# Tuning a minibinder against a PadR family regulator

The target is a bacterial PadR family transcriptional regulator.

Target sequence: MPNRNPEMLRGTVELLILTALSRGRHHGFGIARWLEETSDDHLQLEEGSLYPALHRMERRGWLEAEWGISDNRRQVKLYRLTSLGRARLRSETEGWTAFAAAIGKVLQAAEAG

Starting binder: SKFFQKTLNEIAETIAMQIMIMASEGKKPEEIEKKALKLAEKMIKNFVKKNGIKDPEFSKKMFKFLKDFIKLFLKILENS

Backbone model:
């Protein structure tokens, strides 16, 4: 089904990718695995959403990639944040913090009513 | 209570993020709702087990709020 606000939804996936890469380089699968492990398997990101986002973010200069060898001895693309990507992470984190506060206000009003 | 509200907020934030991930992946609203409700059940079970909460009213009340939140959030996403 089509999304009503695709920019906001893409921003969520981009935030998660930026966060995963904030501490180091990852190949694409490693980003998804990091998210699952860090969230106790509560958050899951499919490869069909992940790789198009990585491509867009690389084109925007937020990420750069180099070819390397994974733990499984396969050639993989390793991603890392650029300085522009780190600036984007800061602004997206601020936006999420405001969104989370709004969720709290809605839930507080519902409990009171 | 402040403990109940803080827990509710934290679980809702995680569920909202997963809803947005699933929506970005093109999943249908019915599928998203079903999976979000299962996630809410899982998160409540994990929380009550970790904290030794034995009051079934705590879980029942928490799920009621999360169910209403999930329905509201999906409606907001559809209209935004």
């Amino acid at each position: 089904m089509p999304n009503r606000n695709p920019e906001m939804l893409r921003g969520t996936v981009e935030l998660l990718i930026l966060t995963a890469l904030s501490r180091g380089r990852h190949h694409g699968f490693g980003i998804a695995r990091w998210l699952e492990e860090t969230s106790d398997d509560h958050l899951q990101l499919e490869e069909g959403s992940l790789y198009p986002a990585l491509h867009r973010m690389e084109r925007r200069g937020w990420l750069e990639a180099e070819w390397g060898i994974s733990d499984n001895r396969r050639q993989v693309k390793l991603y890392r944040l650029t300085s522009l990507g780190r600036a984007r992470l800061r602004s997206e984190t601020e936006g999420w913090t405001a969104f989370a506060a709004a969720i709290g206000k809605v839930l507080q009003a519902a409990e009171a009513g | 209570s402040k403990f109940f509200q803080k827990t509710l907020n934290e679980i809702a934030e995680t569920i909202a993020m997963q809803i947005m991930i699933m929506a970005s992946e093109g999943k249908k609203p019915e599928e998203i709702e079903k999976k979000a409700l299962k996630l809410a059940e899982k998160m409540i079970k994990n929380f009550v087990k970790k904290n030794g909460i034995k009051d079934p009213e705590f879980s029942k009340k928490m799920f009621k709020f999360l169910k209403d939140f999930i329905k509201l959030f999906l409606k907001i996403l559809e209209n935004s």

All structures and outcomes here are computational predictions about the binding interface, not measurements.

## Step 1. Positions 69 and 78

The model says that changing binder phenylalanine 69 to arginine and glutamate 78 to leucine weakens the interface. Arg69 forms a salt bridge with target Glu111 but gives up the ring's packing against Ile103 and Leu107, while Leu78 finds no steady partner. The binder shifts, and its first helix loses contact with target Ala100, Leu107 and Gln108. The new charge pair apparently cannot compensate.

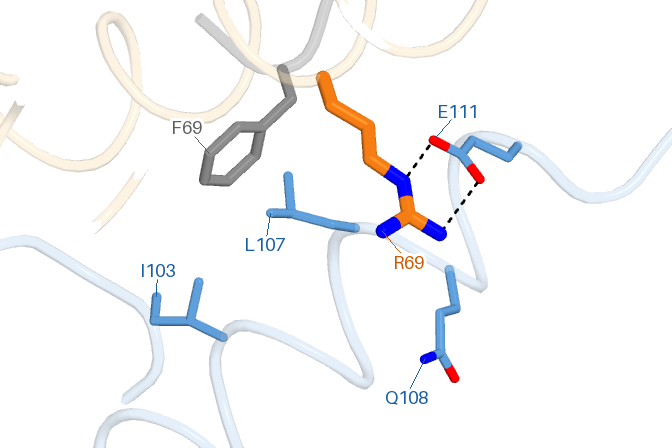
Phenylalanine 69 to arginine near target Ile103, Leu107, Gln108 and Glu111, with the old side chain gray, the new one orange and target residues blue. In every panel, a dashed line is a polar contact in that particular model; the discussion ignores those that don't recur across predictions.

## Step 2. Positions 24 and 61

Serine 24 to threonine and lysine 61 to arginine, placed in the running best, leave predicted binding about where it was. Thr24 hydrogen-bonds to the backbone of target Leu9 and touches Val13, and Arg61 pairs with target Glu111. These additions bring no clear benefit, and the starting design stays.

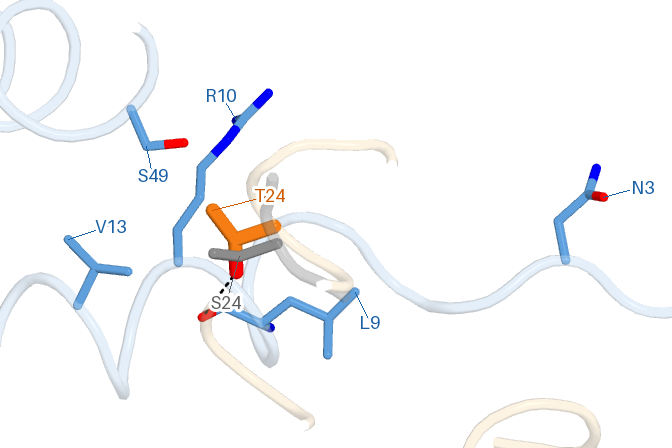
Serine 24 to threonine, with target Leu9, Arg10, Val13 and Ser49.

## Step 3. Positions 4 and 39

When phenylalanine 4 to glycine and leucine 39 to valine are introduced, predicted binding is weakened. Phe4 only grazed target Glu111, and Val39 still meets target His42. Binder Met20 loses target Trp96, but the contacts explain little. Both new residues are poorer helix formers, which may be the cost.

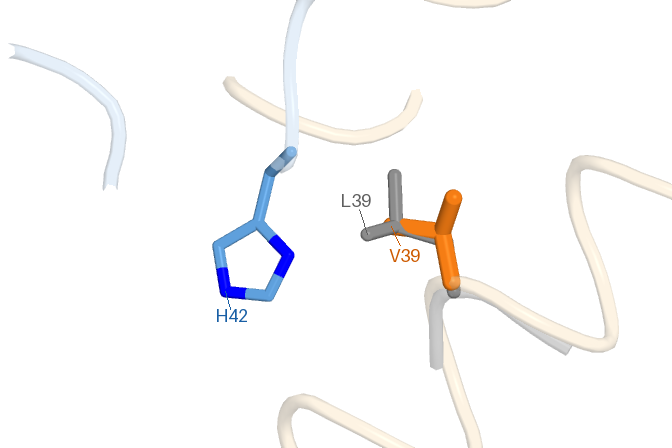
Leucine 39 to valine beside target His42.

## Step 4. Positions 65 and 69

The model suggests that phenylalanine 65 to isoleucine with phenylalanine 69 to methionine leaves affinity essentially unchanged. Ile65 keeps target Glu111 but not Ala110, and Met69 keeps target Leu107 but not Ile103. Nonpolar side chains seem adequate here even without rings, though neither is carried forward.

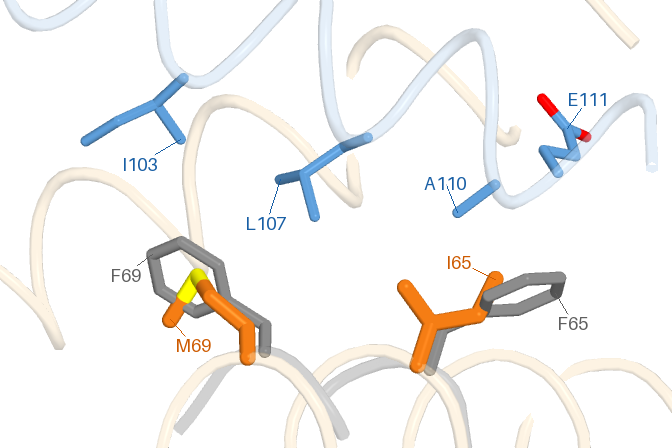
Phenylalanine 65 to isoleucine and phenylalanine 69 to methionine, with target Ile103, Leu107, Ala110 and Glu111.

## Step 5. Position 24

Serine 24 to tyrosine is predicted to improve binding greatly. Serine reached only target Leu9, whereas tyrosine also lies against Arg10, Val13 and Ser49 and hydrogen-bonds to Arg56. The ring presumably fills space that serine and threonine leave open, with its hydroxyl suited to the polar far end. This becomes the running best.

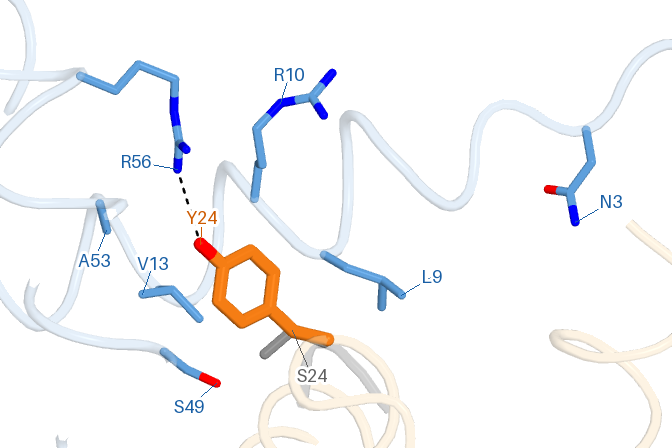
Serine 24 to tyrosine among target Leu9, Arg10, Val13, Ser49 and Arg56.

## Step 6. Positions 24 and 65

In the model, tyrosine 24 to leucine with phenylalanine 65 to tryptophan weakens the interface severely. Leu24 retains target Leu9, Arg10 and Val13 but loses Ser49 and the bond to Arg56. Trp65 leaves target Ala110 and Glu111 for Leu107. Hydrophobic bulk at 24 may not be enough, although the tryptophan could share the blame.

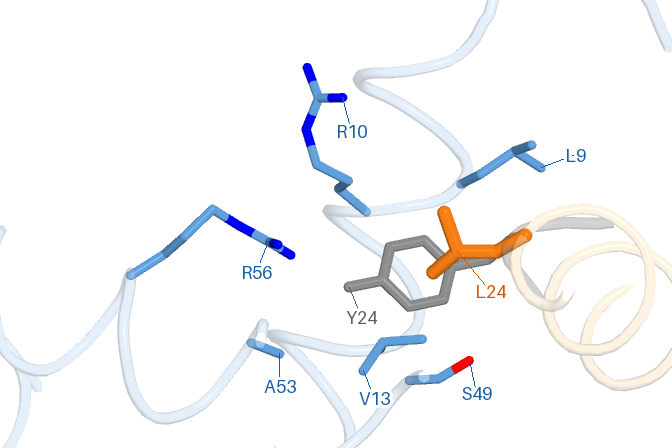
Tyrosine 24 to leucine, with target Leu9, Arg10, Val13, Ser49 and Arg56.

## Step 7. Positions 16 and 69

Alanine 16 to tyrosine and phenylalanine 69 to tyrosine shift predicted binding sharply for the worse. Ala16 just brushed target Ile103, while Tyr16 presses on Trp96 and Phe99. Tyr69 keeps target Leu107 but loses Ile103. Binder Met20 and Phe73 lose Trp96 and Phe99 respectively, which suggests that the ring at 16 crowds out its neighbors.

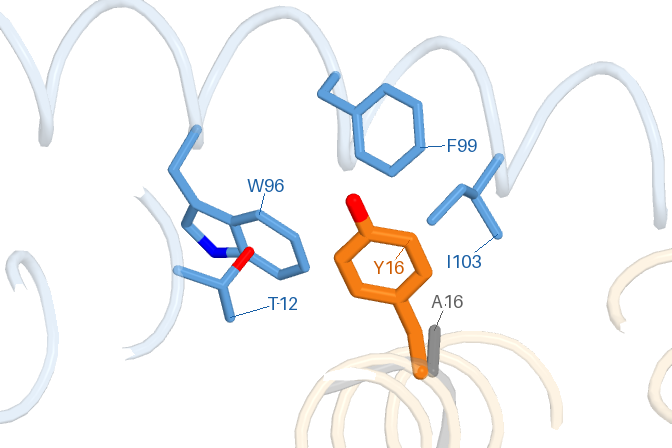
Alanine 16 to tyrosine near target Thr12, Trp96, Phe99 and Ile103.

## Step 8. Positions 9 and 13

When asparagine 9 to threonine and glutamate 13 to glutamine enter the running best, predicted binding improves. Thr9 settles against target Gly104, which asparagine hardly reached. Gln13 keeps the packing on target Ala100, adds Ile103 and hydrogen-bonds to the Ala100 backbone. A neutral amide plausibly suits this nonpolar patch better than a carboxylate, but the credit cannot be divided. Both replacements are kept.

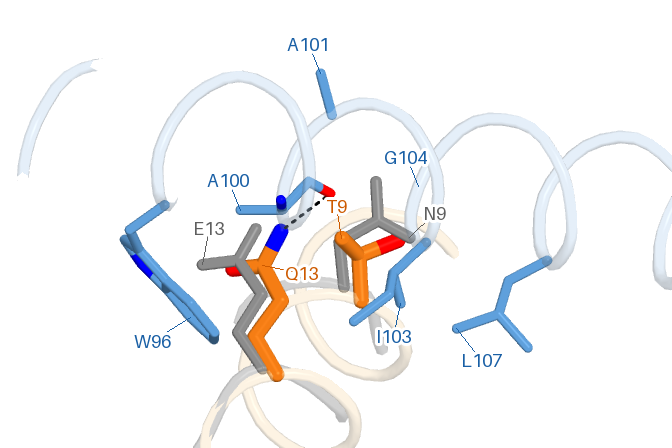
Asparagine 9 to threonine and glutamate 13 to glutamine, with target Ala100, Ile103 and Gly104.

## Step 9. Positions 25 and 73

The model suggests that glutamate 25 to isoleucine with phenylalanine 73 to valine leaves affinity far lower. Ile25 still touches target Glu46 and Ser49 and removes a clash of like charges, but it loses the hydrogen bond to the Glu46 backbone. Val73 no longer reaches target Phe99. Either loss could be responsible.

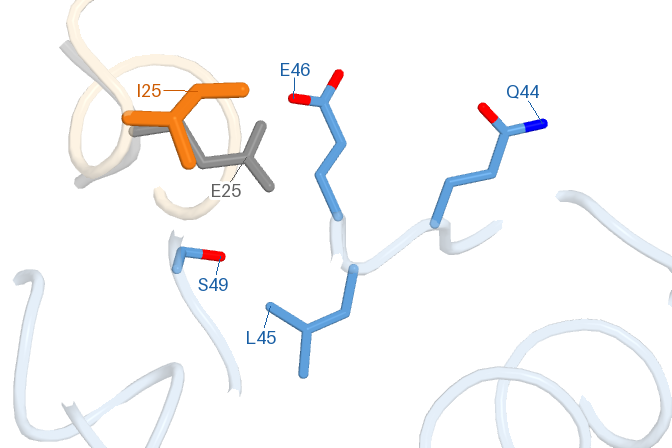
Glutamate 25 to isoleucine beside target Leu45, Glu46 and Ser49.

## Step 10. Positions 21 and 65

Isoleucine 21 to histidine with phenylalanine 65 to isoleucine is expected to impair binding badly. The complex cannot be modelled reliably, so the new contacts are unknown. Since Ile65 was tolerated in step 4, suspicion falls on His21, a polar ring where isoleucine nestled against target Leu16 and Leu45.

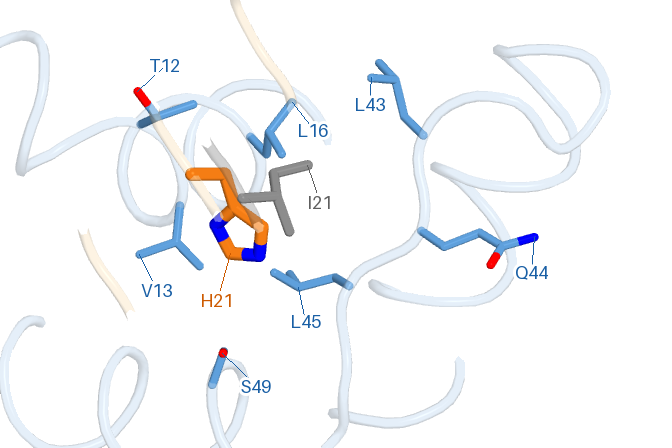
Isoleucine 21 to histidine, with target Leu16, Leu43 and Leu45.

## Step 11. Position 78

The model says glutamate 78 to glutamine leaves the interface about as strong as before. Neither side chain holds a steady contact with the target, so the charge seems to matter little. The running best keeps glutamate.

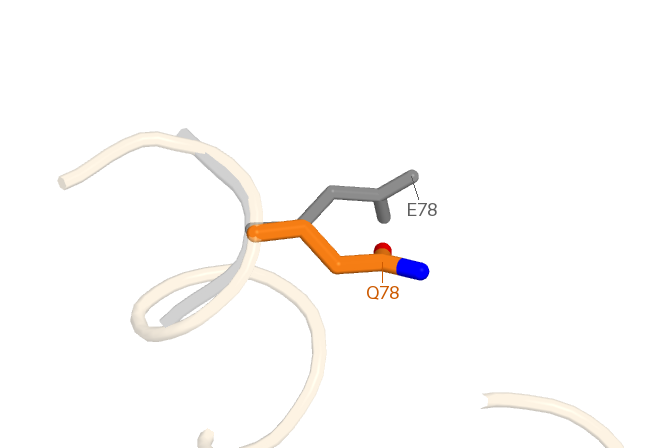
Glutamate 78 to glutamine, with no target residue close enough to draw.

## Step 12. Positions 20 and 43

Methionine 20 to histidine and methionine 43 to histidine, placed in the running best, shift predicted binding unfavorably. His20 keeps target Leu9, Thr12 and Phe99, adds Met8 and hydrogen-bonds to Thr12. His43 still meets target His42. These contacts do not explain the decline, but burying a polar ring among greasy side chains may cost more than the hydrogen bond returns.

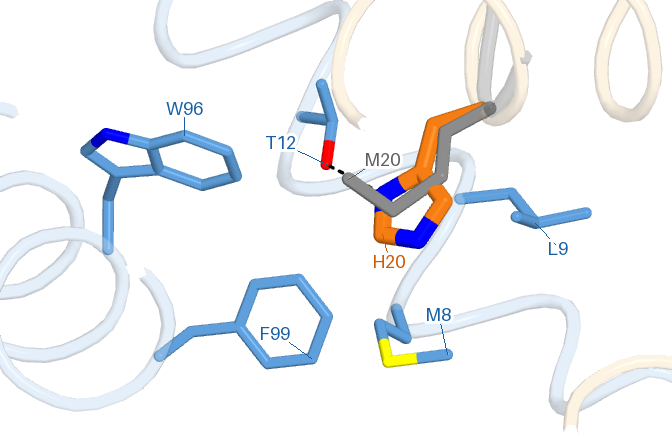
Methionine 20 to histidine among target Met8, Leu9, Thr12 and Phe99.

## Step 13. Positions 12 and 27

When alanine 12 to histidine and lysine 27 to glutamate are introduced, predicted binding is much weakened. The charge reversal removes the salt bridge to target Glu46. His12 leans on target Leu107, which alanine only skimmed, while binder Thr9 and Gln13 lose target Gly104 and Ile103. Both lost charge pairing and crowding are plausible causes.

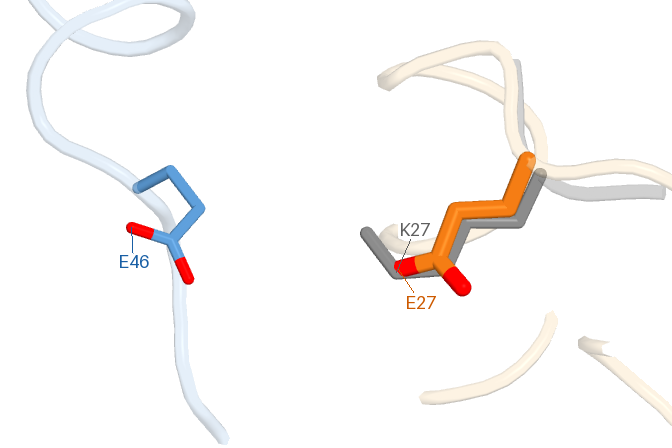
Lysine 27 to glutamate beside target Glu46.

## Step 14. Positions 24 and 25

The model suggests that tyrosine 24 to serine with glutamate 25 to lysine leaves affinity much lower. Ser24 falls back to target Leu9 alone. Lys25 gains a salt bridge to target Glu46 but loses the bond to its backbone. Given step 5, the missing tyrosine is probably the main cost, and it hides whatever the lysine does.

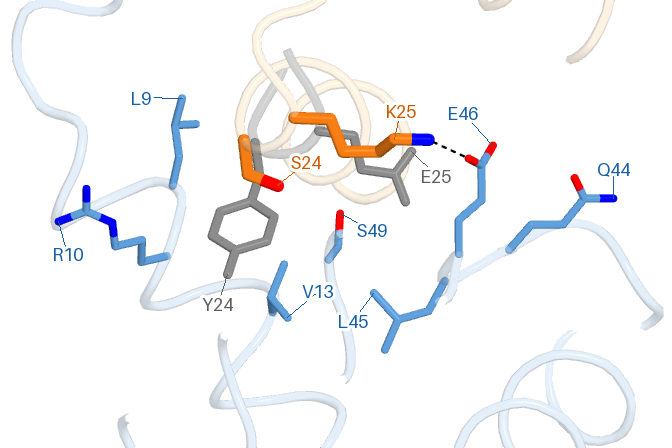
Tyrosine 24 to serine and glutamate 25 to lysine, with target Leu9, Arg10, Val13, Glu46 and Ser49.

## Step 15. Position 65

Phenylalanine 65 to leucine makes no real difference to predicted binding. Leucine covers target Ala110 and Glu111 just as the ring did, so aromaticity appears unnecessary here. The running best is unchanged.

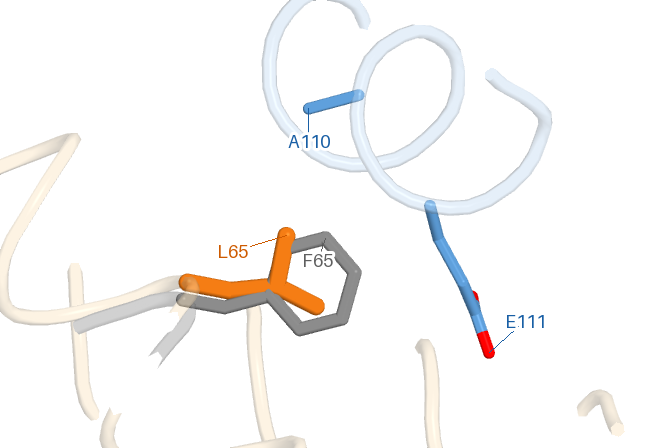
Phenylalanine 65 to leucine against target Ala110 and Glu111.

## Step 16. Positions 18 and 25

The model says glutamine 18 to tryptophan with glutamate 25 to histidine greatly weakens the interface. No trustworthy binding arrangement emerges. Gln18 packed against target Leu43 and hydrogen-bonded to the Gln44 backbone, while Glu25 bonded to the target's Glu46 backbone. Bulky rings may be unable to reproduce that fit along the loop.

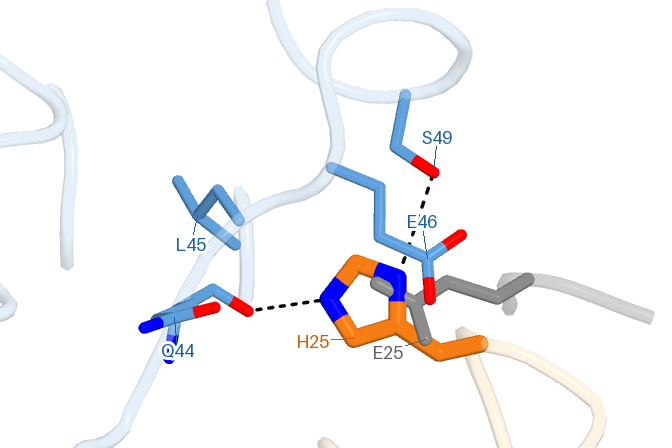
Glutamate 25 to histidine near target Gln44, Leu45, Glu46 and Ser49.

## Step 17. Positions 20 and 46

Methionine 20 to leucine and asparagine 46 to glutamate shift predicted binding favorably. Leu20 holds target Leu9 and Thr12, though it lets go of Phe99. The binder's new Glu46 hydrogen-bonds to target His42, which asparagine scarcely touched in the running best. Longer reach at 46 and a less flexible hydrophobe at 20 may both help, and both are kept.

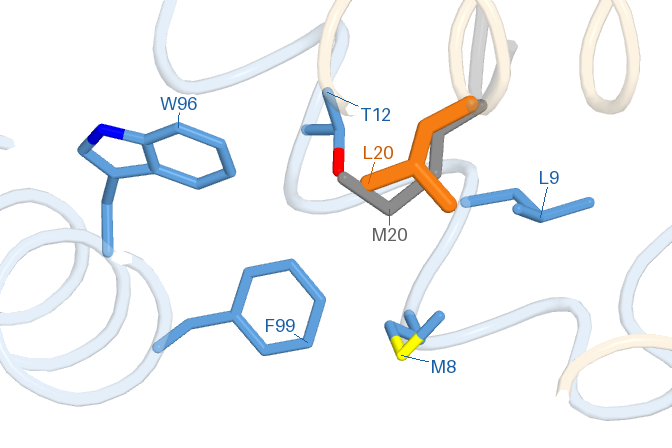
Methionine 20 to leucine, with target Leu9, Thr12, Trp96 and Phe99.

## What the target wants

The best design overall comes from step 17. It carries Thr9, Gln13, Leu20, Tyr24 and Glu46, and is predicted to bind far better than the start, with a confidently modelled interface.

Final binder: SKFFQKTLTEIAQTIAMQILIMAYEGKKPEEIEKKALKLAEKMIKEFVKKNGIKDPEFSKKMFKFLKDFIKLFLKILENS

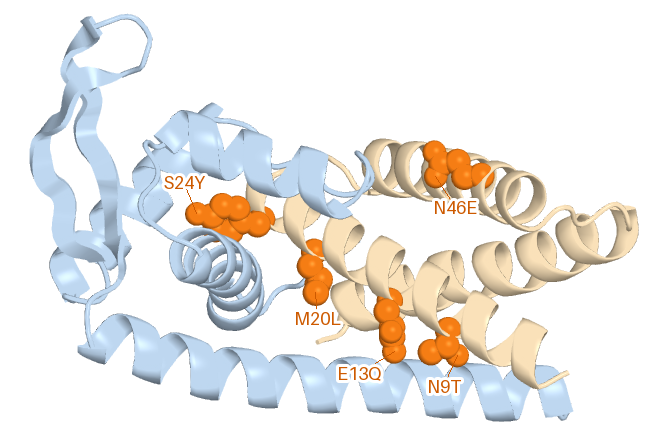
The final complex, with the target pale blue, the binder pale orange and side chains that differ from the start as orange spheres.

The predictions most clearly favor tyrosine at binder position 24, spanning target Leu9 and Val13 and reaching Arg56. Along the same helix they favor nonpolar side chains at 20 and 21, flanking target Thr12 and Leu16, with Met17 retained against target Leu16, Leu43 and Trp96. Threonine at 9 and glutamine at 13, tested only together, suit the target helix around Ala100 and Gly104.

At the target's loop, the favored designs keep backbone hydrogen bonds from binder Gln18 and Glu25, and pair binder Lys27 with target Glu46. They also bring a glutamate from binder position 46 to target His42. On the binder's third helix, medium-sized hydrophobes suffice at 65 and 69, and Phe73 is retained against target Phe99.

The predictions argue against shrinking Tyr24. With less certainty, because these replacements came in pairs, they also disfavor bulk at 12, 16 and 18, histidine at 20 or 21, an acid at 27 and arginine at 69. An added salt bridge or hydrogen bond seems a poor trade whenever it costs good nonpolar packing.